# A helical minibinder against a Fis-like protein

A glutamine stands out on the helical face of the putative Fis-like DNA-binding protein from Pseudomonadota, offering a polar amide beside a stretch of leucines and valines. This face is the target of a 77-residue minibinder. All structures and binding effects described here are computed predictions, and none is measured.

Target sequence: MSVQDIQNPDQKDNNHGTTTTQEISQLSHAVKHSIRRYLYELDGAHPNDMYELVLRQVEQPLFEAILEHTKGNQSRAAELLGLNRGTLRKKLRSYNLHK

Starting binder: SSEEEDEKLLRKMRRIIRNAKRAAKRAKRRGDPKATFLILLRAIATAAIAAATASPKTTKKIVKLVLDAIEDVENEQ

Predicted complex (target, then binder):
């Protein structure tokens, strides 16, 4: 290892991993912000099924992406997701992704 | 190439987020905060999933797209 290798001036952007972590944190804060905004807009009305409403928005694009990756192989998708195959099949049916 | 895959992903994400932004603005203008919320939340989730498979540079662009869209929707009169 030479002194020249240590002093490479083109390495200013070496914090890509840290920057990626910061962007992921921004998405997490965006979720929290959006939930807070929605609850504020309800102004005391009781949201029904909030957990299910939020879960569906995440599950559907997740399942679509995984099925694309596994080329429709539901058993492989279940393995990647860490879900029981029966559980995944039921969820896919609810989203019309069961083909 | 991985650059080619990232370019395809970014083009797809630009289209998805633009469509989500337009739909969320329509929902907000009609006074439907539930639809506005759900549309934006799905856009965030879709961006997060895409970012998980993208290079760090492409991840920055994807995150910026969705955050800018949220701000734009929130500024809708």
């Amino acid at each position: 290892m030479s002194v020249q290798d240590i002093q490479n001036p083109d390495q200013k952007d070496n914090n890509h991993g840290t920057t990626t972590t910061q962007e992921i944190s921004q998405l997490s804060h965006a979720v929290k912000h959006s939930i807070r905004r929605y609850l504020y807009e309800l102004d005391g009305a009781h949201p029904n099924d909030m957990y299910e409403l939020v879960l569906r928005q995440v599950e559907q694009p997740l399942f679509e992406a995984i099925l694309e990756h596994t080329k429709g192989n539901q058993s492989r998708a279940a393995e990647l997701l860490g879900l029981n195959r029966g559980t995944l099949r039921k969820k896919l049916r609810s989203y019309n992704l069961h083909k | 190439s991985s650059e080619e895959e990232d370019e395809k992903l970014l083009r797809k994400m630009r289209r998805i987020i633009r469509n989500a932004k337009r739909a969320a603005k329509r929902a907000k203008r009609r006074g439907d905060p539930k639809a506005t919320f759900l549309i934006l939340l799905r856009a965030i989730a879709t961006a997060a999933i895409a970012a998980a498979t993208a290079s760090p540079k492409t991840t920055k662009k994807i995150v910026k797209l969705v955050l800018d869209a949220i701000e734009d929707v929130e500024n809708e009169q």

The glutamine is Gln57. In the starting model, the binder's second helix surrounds it with Leu38, Leu41 and Arg42, while the third helix follows the target from Thr19 to Arg37. Each trial makes replacements in the current lead, the best predicted binder so far, which is initially the starting design.

## The middle of the helical face

Trial 1, F37S+I70R, is predicted to bind far worse. On the binder's second helix, Phe37 lies against target Ser34, Ile35, Tyr38, Met50 and Val54, of which serine keeps only Tyr38. On the third helix, Arg70 reaches target Ala30 and His33, and the binder as a whole shifts. Losing the ring's broad nonpolar cover is a plausible cause, although the arginine may share the blame.

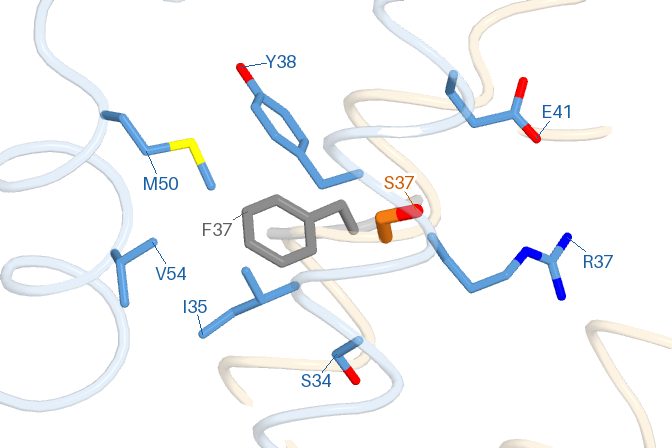
F37S, with the old side chain in gray and the new in orange, beside target residues in blue, including Ser34, Ile35, Tyr38, Met50 and Val54. In every panel, a dashed line is a polar contact in that particular model; the text follows the consensus of the predictions, so the two can differ.

Trial 2, P33V+R42L, gives a far poorer predicted binder. In the current lead, Pro33 rests on target Glu41, and Arg42 forms hydrogen bonds with target Gln57 and Gln60. Leucine cannot make those bonds, which may explain the decline, but the variant cannot be placed reliably on the target, so its contacts are unknown.

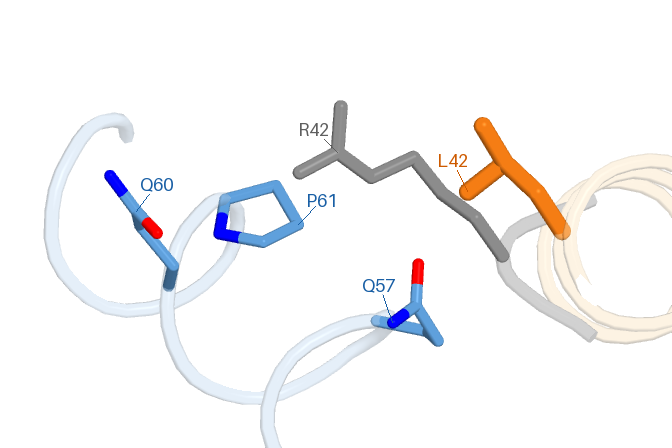
R42L beside target Gln57, Gln60 and Pro61.

In trial 3, L41Y+K60V+L67G is expected to hurt greatly. Binder Leu41 ordinarily sits among target Val31, Val54 and Gln57, while Lys60 meets target Thr19 and Glu23, and Leu67 meets target Gln26. No dependable binding arrangement emerges for the variant. Tyrosine may crowd the valines and glycine may loosen the third helix, but the effects cannot be separated.

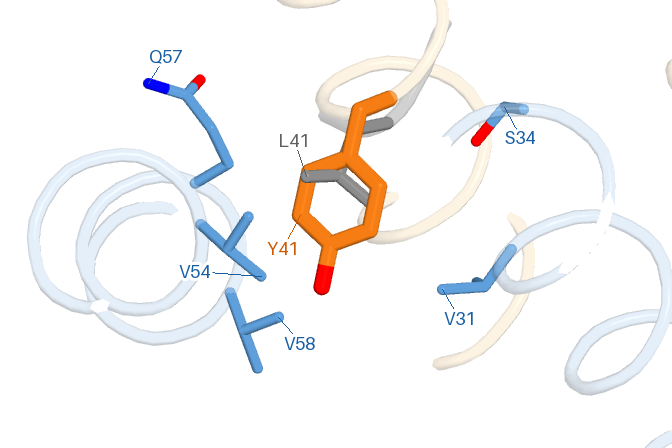
L41Y with target Val31, Ser34, Val54, Gln57 and Val58.

## The patch around target Glu23

Trial 4, A51L+K60R, is predicted to bind about as well as the current lead. Leu51 on the second helix reaches target Leu27, where alanine makes no lasting contact, and binder Arg60 keeps lysine's charge and its place against target Thr19 and Glu23. The added contact brings no evident advantage, and the pair is not adopted.

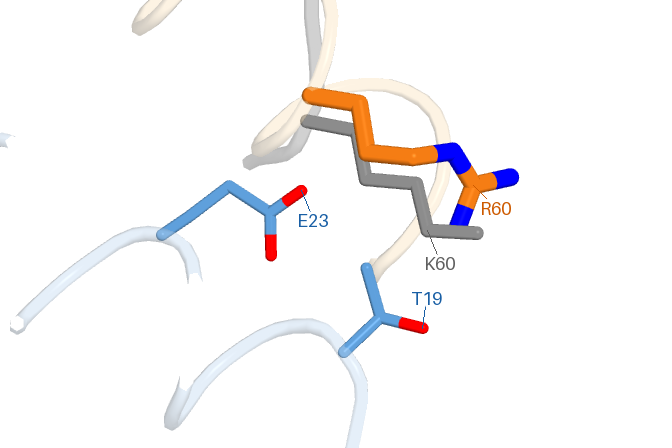
K60R next to target Thr19 and Glu23.

## Around target Gln57

Trial 5, R42K+A45M, is expected to hurt. Binder Lys42 only grazes target Gln57 and Gln60, losing arginine's hydrogen bonds, so positive charge alone appears insufficient to preserve them. Met45 adds target Gln57 to alanine's contact with Val58, but its bulk may interfere with the close approach of the helices.

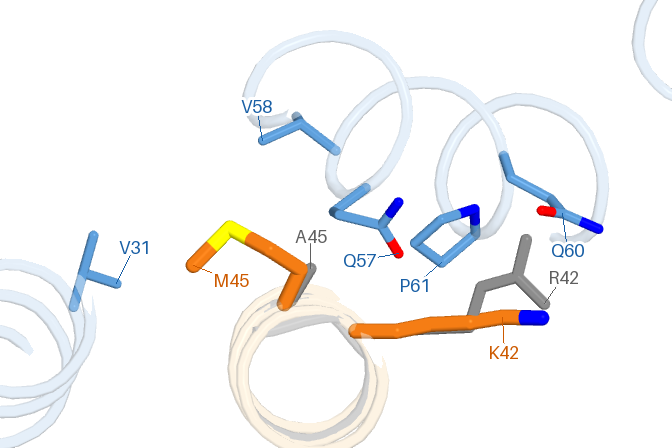
R42K+A45M near target Gln57, Val58, Gln60 and Pro61.

Trial 6, L41V+L67A, yields a far poorer predicted binder. Binder Val41 still touches target Gln57 but falls short of Val31 and Val54, and Ala67 gives up the contact with target Gln26. Both replacements remain nonpolar, which suggests that reach and shape matter as well as hydrophobicity.

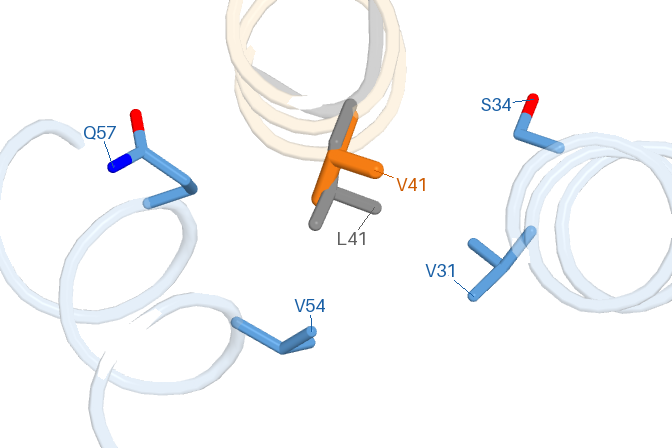
L41V with target Val31, Ser34, Val54 and Gln57.

Trial 7, L38R+P56H, is predicted to bind better and becomes the current lead. Binder Arg38 retains leucine's contacts with target Leu53 and Gln57, and its long stem and polar tip plausibly suit that mixed surface. On the third helix, His56 rests against target Thr19, whereas proline only brushes Thr20.

Nearby, binder Lys34 gains a salt bridge to target Asp49, Phe37 reaches target Leu53, and Arg42 adds a hydrogen bond to the backbone of target Gln57. The benefit may come through these neighbours, and neither replacement can claim it alone.

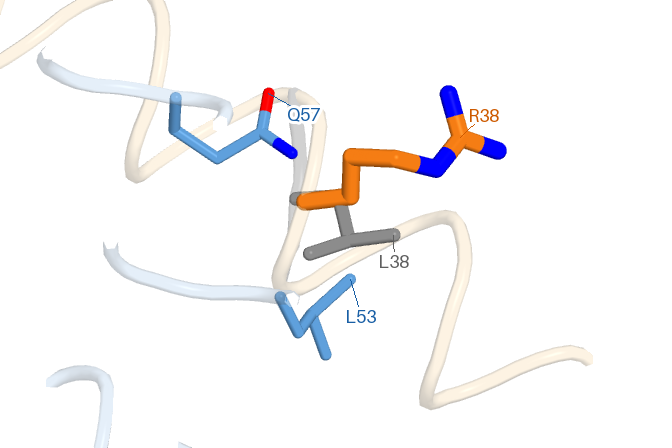
L38R against target Leu53 and Gln57.

## The flanks at target Ala65, His33 and Tyr38

In trial 8, T53F+I70K is expected to help, and both replacements are carried forward. Phe53 on the binder's second helix covers target Ala65, where threonine has no steady partner. Binder Ile70 only skims target Ala30 and His33, but lysine lies along Ala30 and Ser34 and hydrogen-bonds to His33. Binder Glu74 meanwhile leaves that histidine and gains a backbone hydrogen bond with target Arg37. The added nonpolar cover and the rearranged polar contacts could each contribute.

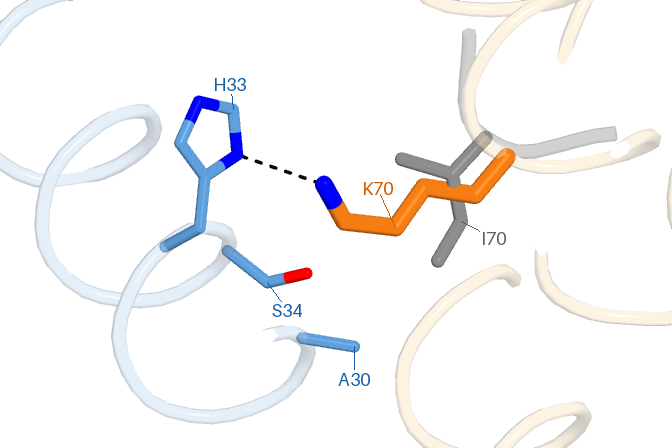
I70K beside target Ala30, His33 and Ser34.

Trial 9, K34E+F37M+F53M, leaves predicted binding about the same and is not kept. Binder Glu34 stays against target Tyr38 and Leu53 but loses the salt bridge to Asp49. Met37 holds target Ile35, Tyr38, Met50 and Leu53 while releasing Ser34 and Val54, and Met53 scarcely reaches target Ala65. Binder Glu74 regains its hydrogen bond to target His33. Methionine may be a fair nonpolar substitute at position 37, but the contacts do not fully explain why these losses are tolerated.

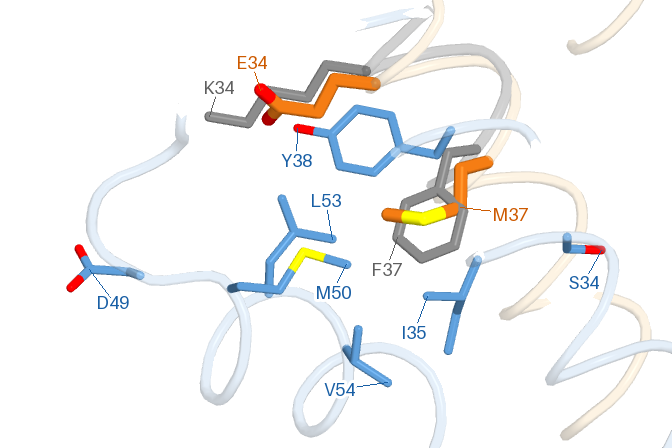
K34E+F37M among target residues including Ile35, Tyr38, Asp49, Met50 and Leu53.

## Target Val58 and the stretch from Thr19 to Leu27

Trial 10, A45I+L67S, is predicted to bind far worse. The current lead sets Ala45 against target Val58 and Leu67 against target Gln26, while the variant finds no trustworthy position. Branched isoleucine may not fit the space that alanine occupies, and serine probably lacks leucine's reach.

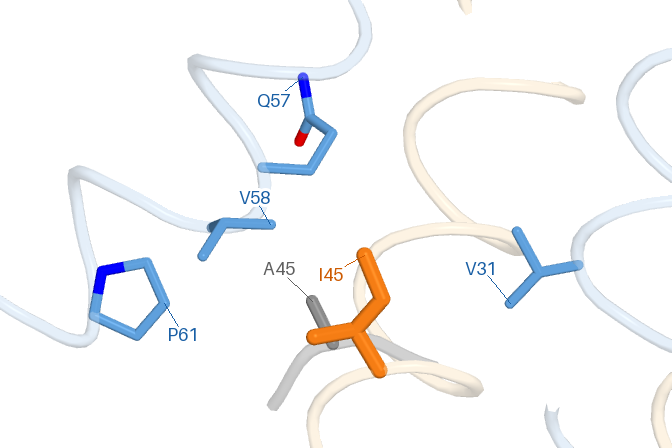
A45I with target Val31, Gln57, Val58 and Pro61.

Trial 11, A51L+T59S+K60R, produces a better predicted binder, which takes over as the current lead. Binder Leu51 adds contacts with target Glu23 and Leu27, Ser59 largely withdraws from Glu23, and Arg60 stays against target Thr19 and Glu23.

A51L+K60R makes little difference in trial 4. The smaller serine may give its neighbours room around the glutamate, but the current lead has also changed since that trial, so the gain cannot be assigned to T59S alone.

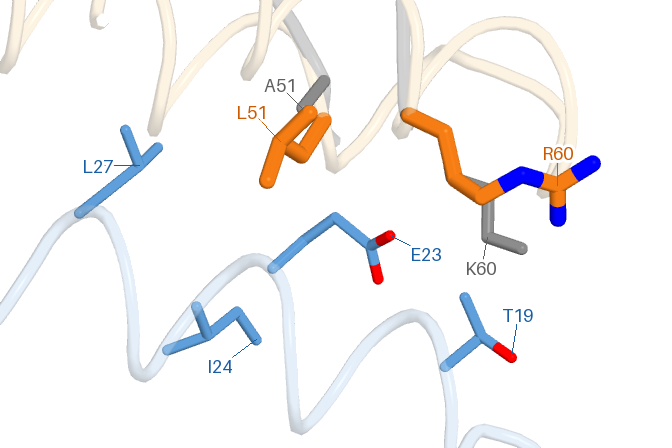
A51L+K60R near target Thr19, Glu23, Ile24 and Leu27.

## From target Tyr38 to Leu53

In trial 12, K34R+F37I+L67T is expected to hurt. Binder Arg34 preserves the salt bridge to target Asp49 but leaves Tyr38. Ile37 touches target Ser34 and Tyr38 while losing Ile35, Leu53 and Val54, and Thr67 has no lasting hold on target Gln26. Together with the serine and methionine variants, this suggests that position 37 needs a nonpolar side chain long enough to span its patch.

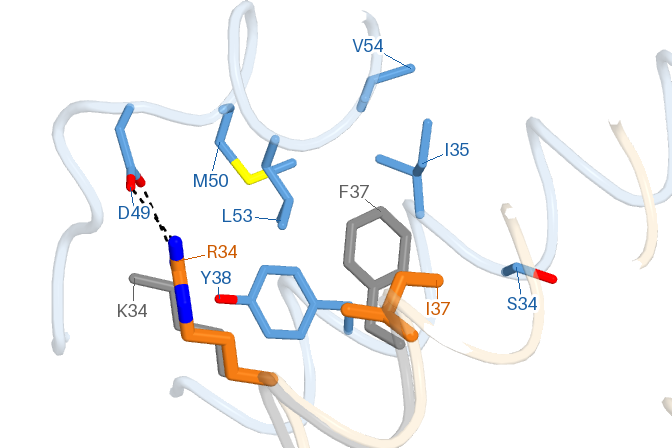
K34R+F37I with target residues including Ser34, Ile35, Tyr38, Asp49 and Leu53.

Trial 13, R38L+K70I, restores two starting residues and is predicted to bind worse. Binder Leu38 still meets target Leu53 and Gln57, yet Lys34 loses its salt bridge to target Asp49 and Phe37 slips off Leu53, reversing gains from trial 7. Ile70 cannot make lysine's hydrogen bond to target His33. The pattern fits an indirect role for Arg38 and a direct one for Lys70, without showing which matters more.

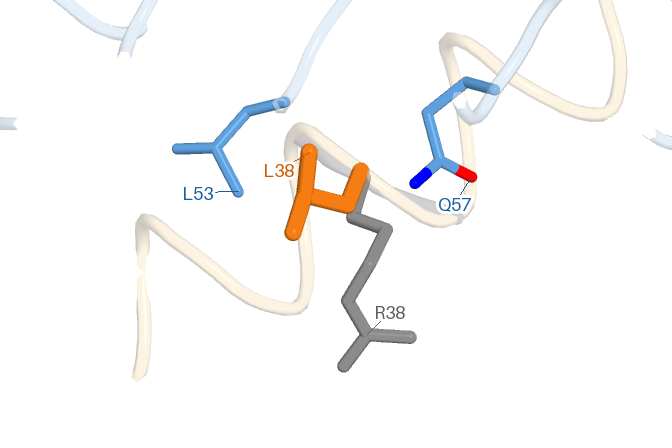
R38L against target Leu53 and Gln57.

## The valines beside target Gln57

Trial 14, R38Q+A45E, is a far poorer predicted binder. Binder Gln38 keeps the contacts with target Leu53 and Gln57, while Glu45 lies against Gln57 as well as Val58. Farther off, binder Arg60 loses target Thr19 and Leu67 loses target Gln26. A likely cost is forcing a larger, charged group against a nonpolar surface that previously meets only a methyl group, though losing Arg38 may also count.

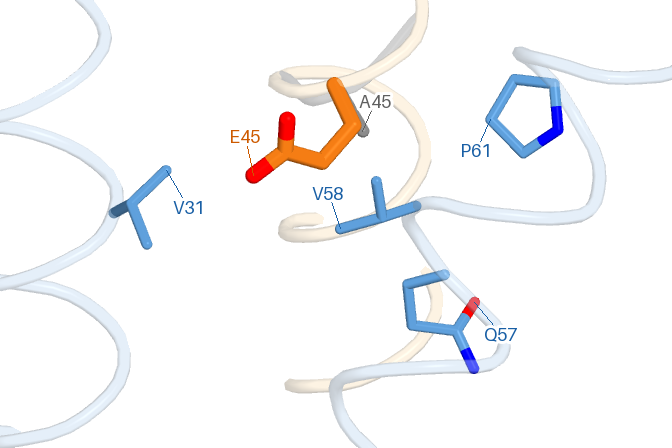
A45E near target Val31, Gln57, Val58 and Pro61.

In trial 15, L41N+E74D is expected to hurt severely. In the current lead, Leu41 covers target Val31 and Val54, and Glu74 forms a salt bridge with target Arg37. Asparagine would bring a polar amide to the valines, and aspartate would shorten the reach toward the arginine. Both explanations are inferences, since the variant's placement is uncertain.

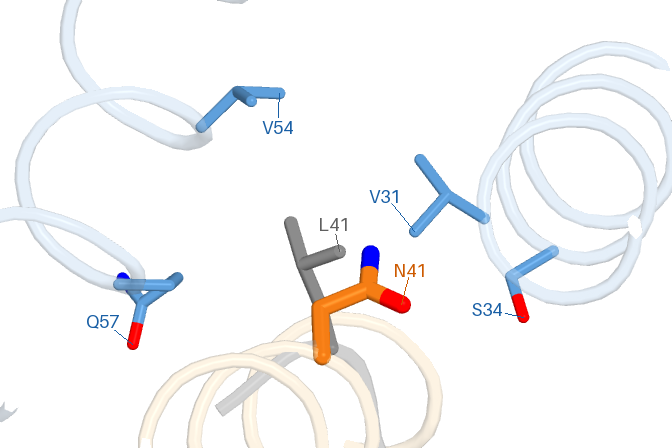
L41N, laid onto the earlier design's pose, with target Val31, Ser34, Val54 and Gln57.

Trial 16, L41F+R42M+A47T, is predicted to bind far worse. Again, no reliable complex emerges. Phenylalanine may be too broad for the seat of binder Leu41, and methionine cannot reproduce the hydrogen bonds from Arg42 to target Gln57 and Gln60. Binder Ala47 only brushes target Leu27, so its contacts say little about the effect of threonine.

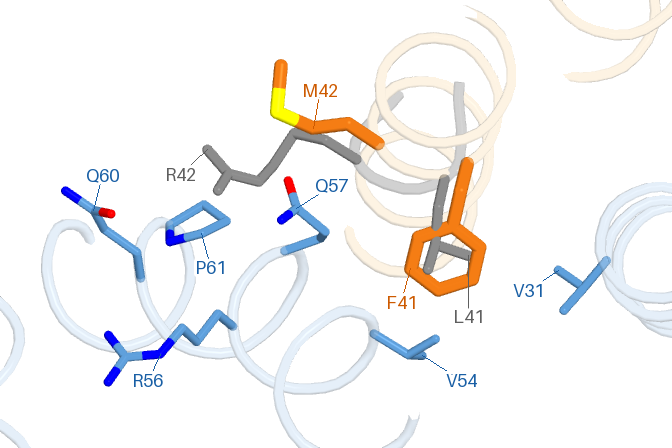
L41F+R42M among target residues including Val31, Val54, Gln57, Gln60 and Pro61.

## The interface as a whole

The best design is the one from trial 11, carrying L38R+A51L+T53F+P56H+T59S+K60R+I70K. It is predicted to bind far better than the starting design, and its interface is modelled with confidence.

Final binder: SSEEEDEKLLRKMRRIIRNAKRAAKRAKRRGDPKATFRILLRAIATAAIALAFASHKTSRKIVKLVLDAKEDVENEQ

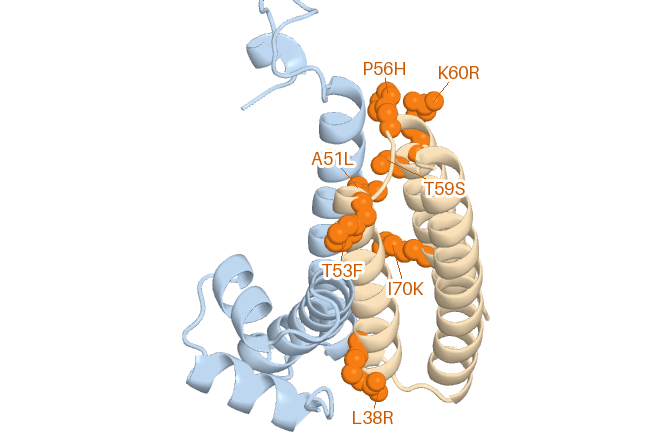
The whole final complex, with the target in pale blue, the binder in pale orange and the side chains that differ from the start as orange spheres.

Because every trial combines replacements, the preferences of single positions remain inferences. At the centre, the predictions favor a closely fitted second helix: leucine at binder position 41 against target Val31 and Val54, arginine at 42 bonding to target Gln57 and Gln60, and a small alanine at 45 against target Val58. Position 37 suits a large nonpolar side chain, either phenylalanine or possibly methionine, and on the third helix leucine at 67 maintains the contact with target Gln26.

Around this centre, they favor long side chains with polar tips, namely binder Arg38 over target Leu53 and Gln57, and Lys70 beside target His33. The favored combinations also extend the interface, with binder Phe53 on target Ala65, and Leu51, His56 and Arg60 along the target stretch from Thr19 to Leu27.

The predictions disfavor designs with shorter, polar or aromatic side chains at binder position 41, anything that gives up the hydrogen bonds at 42, added bulk or charge at 45, or reduced reach at 37 and 67.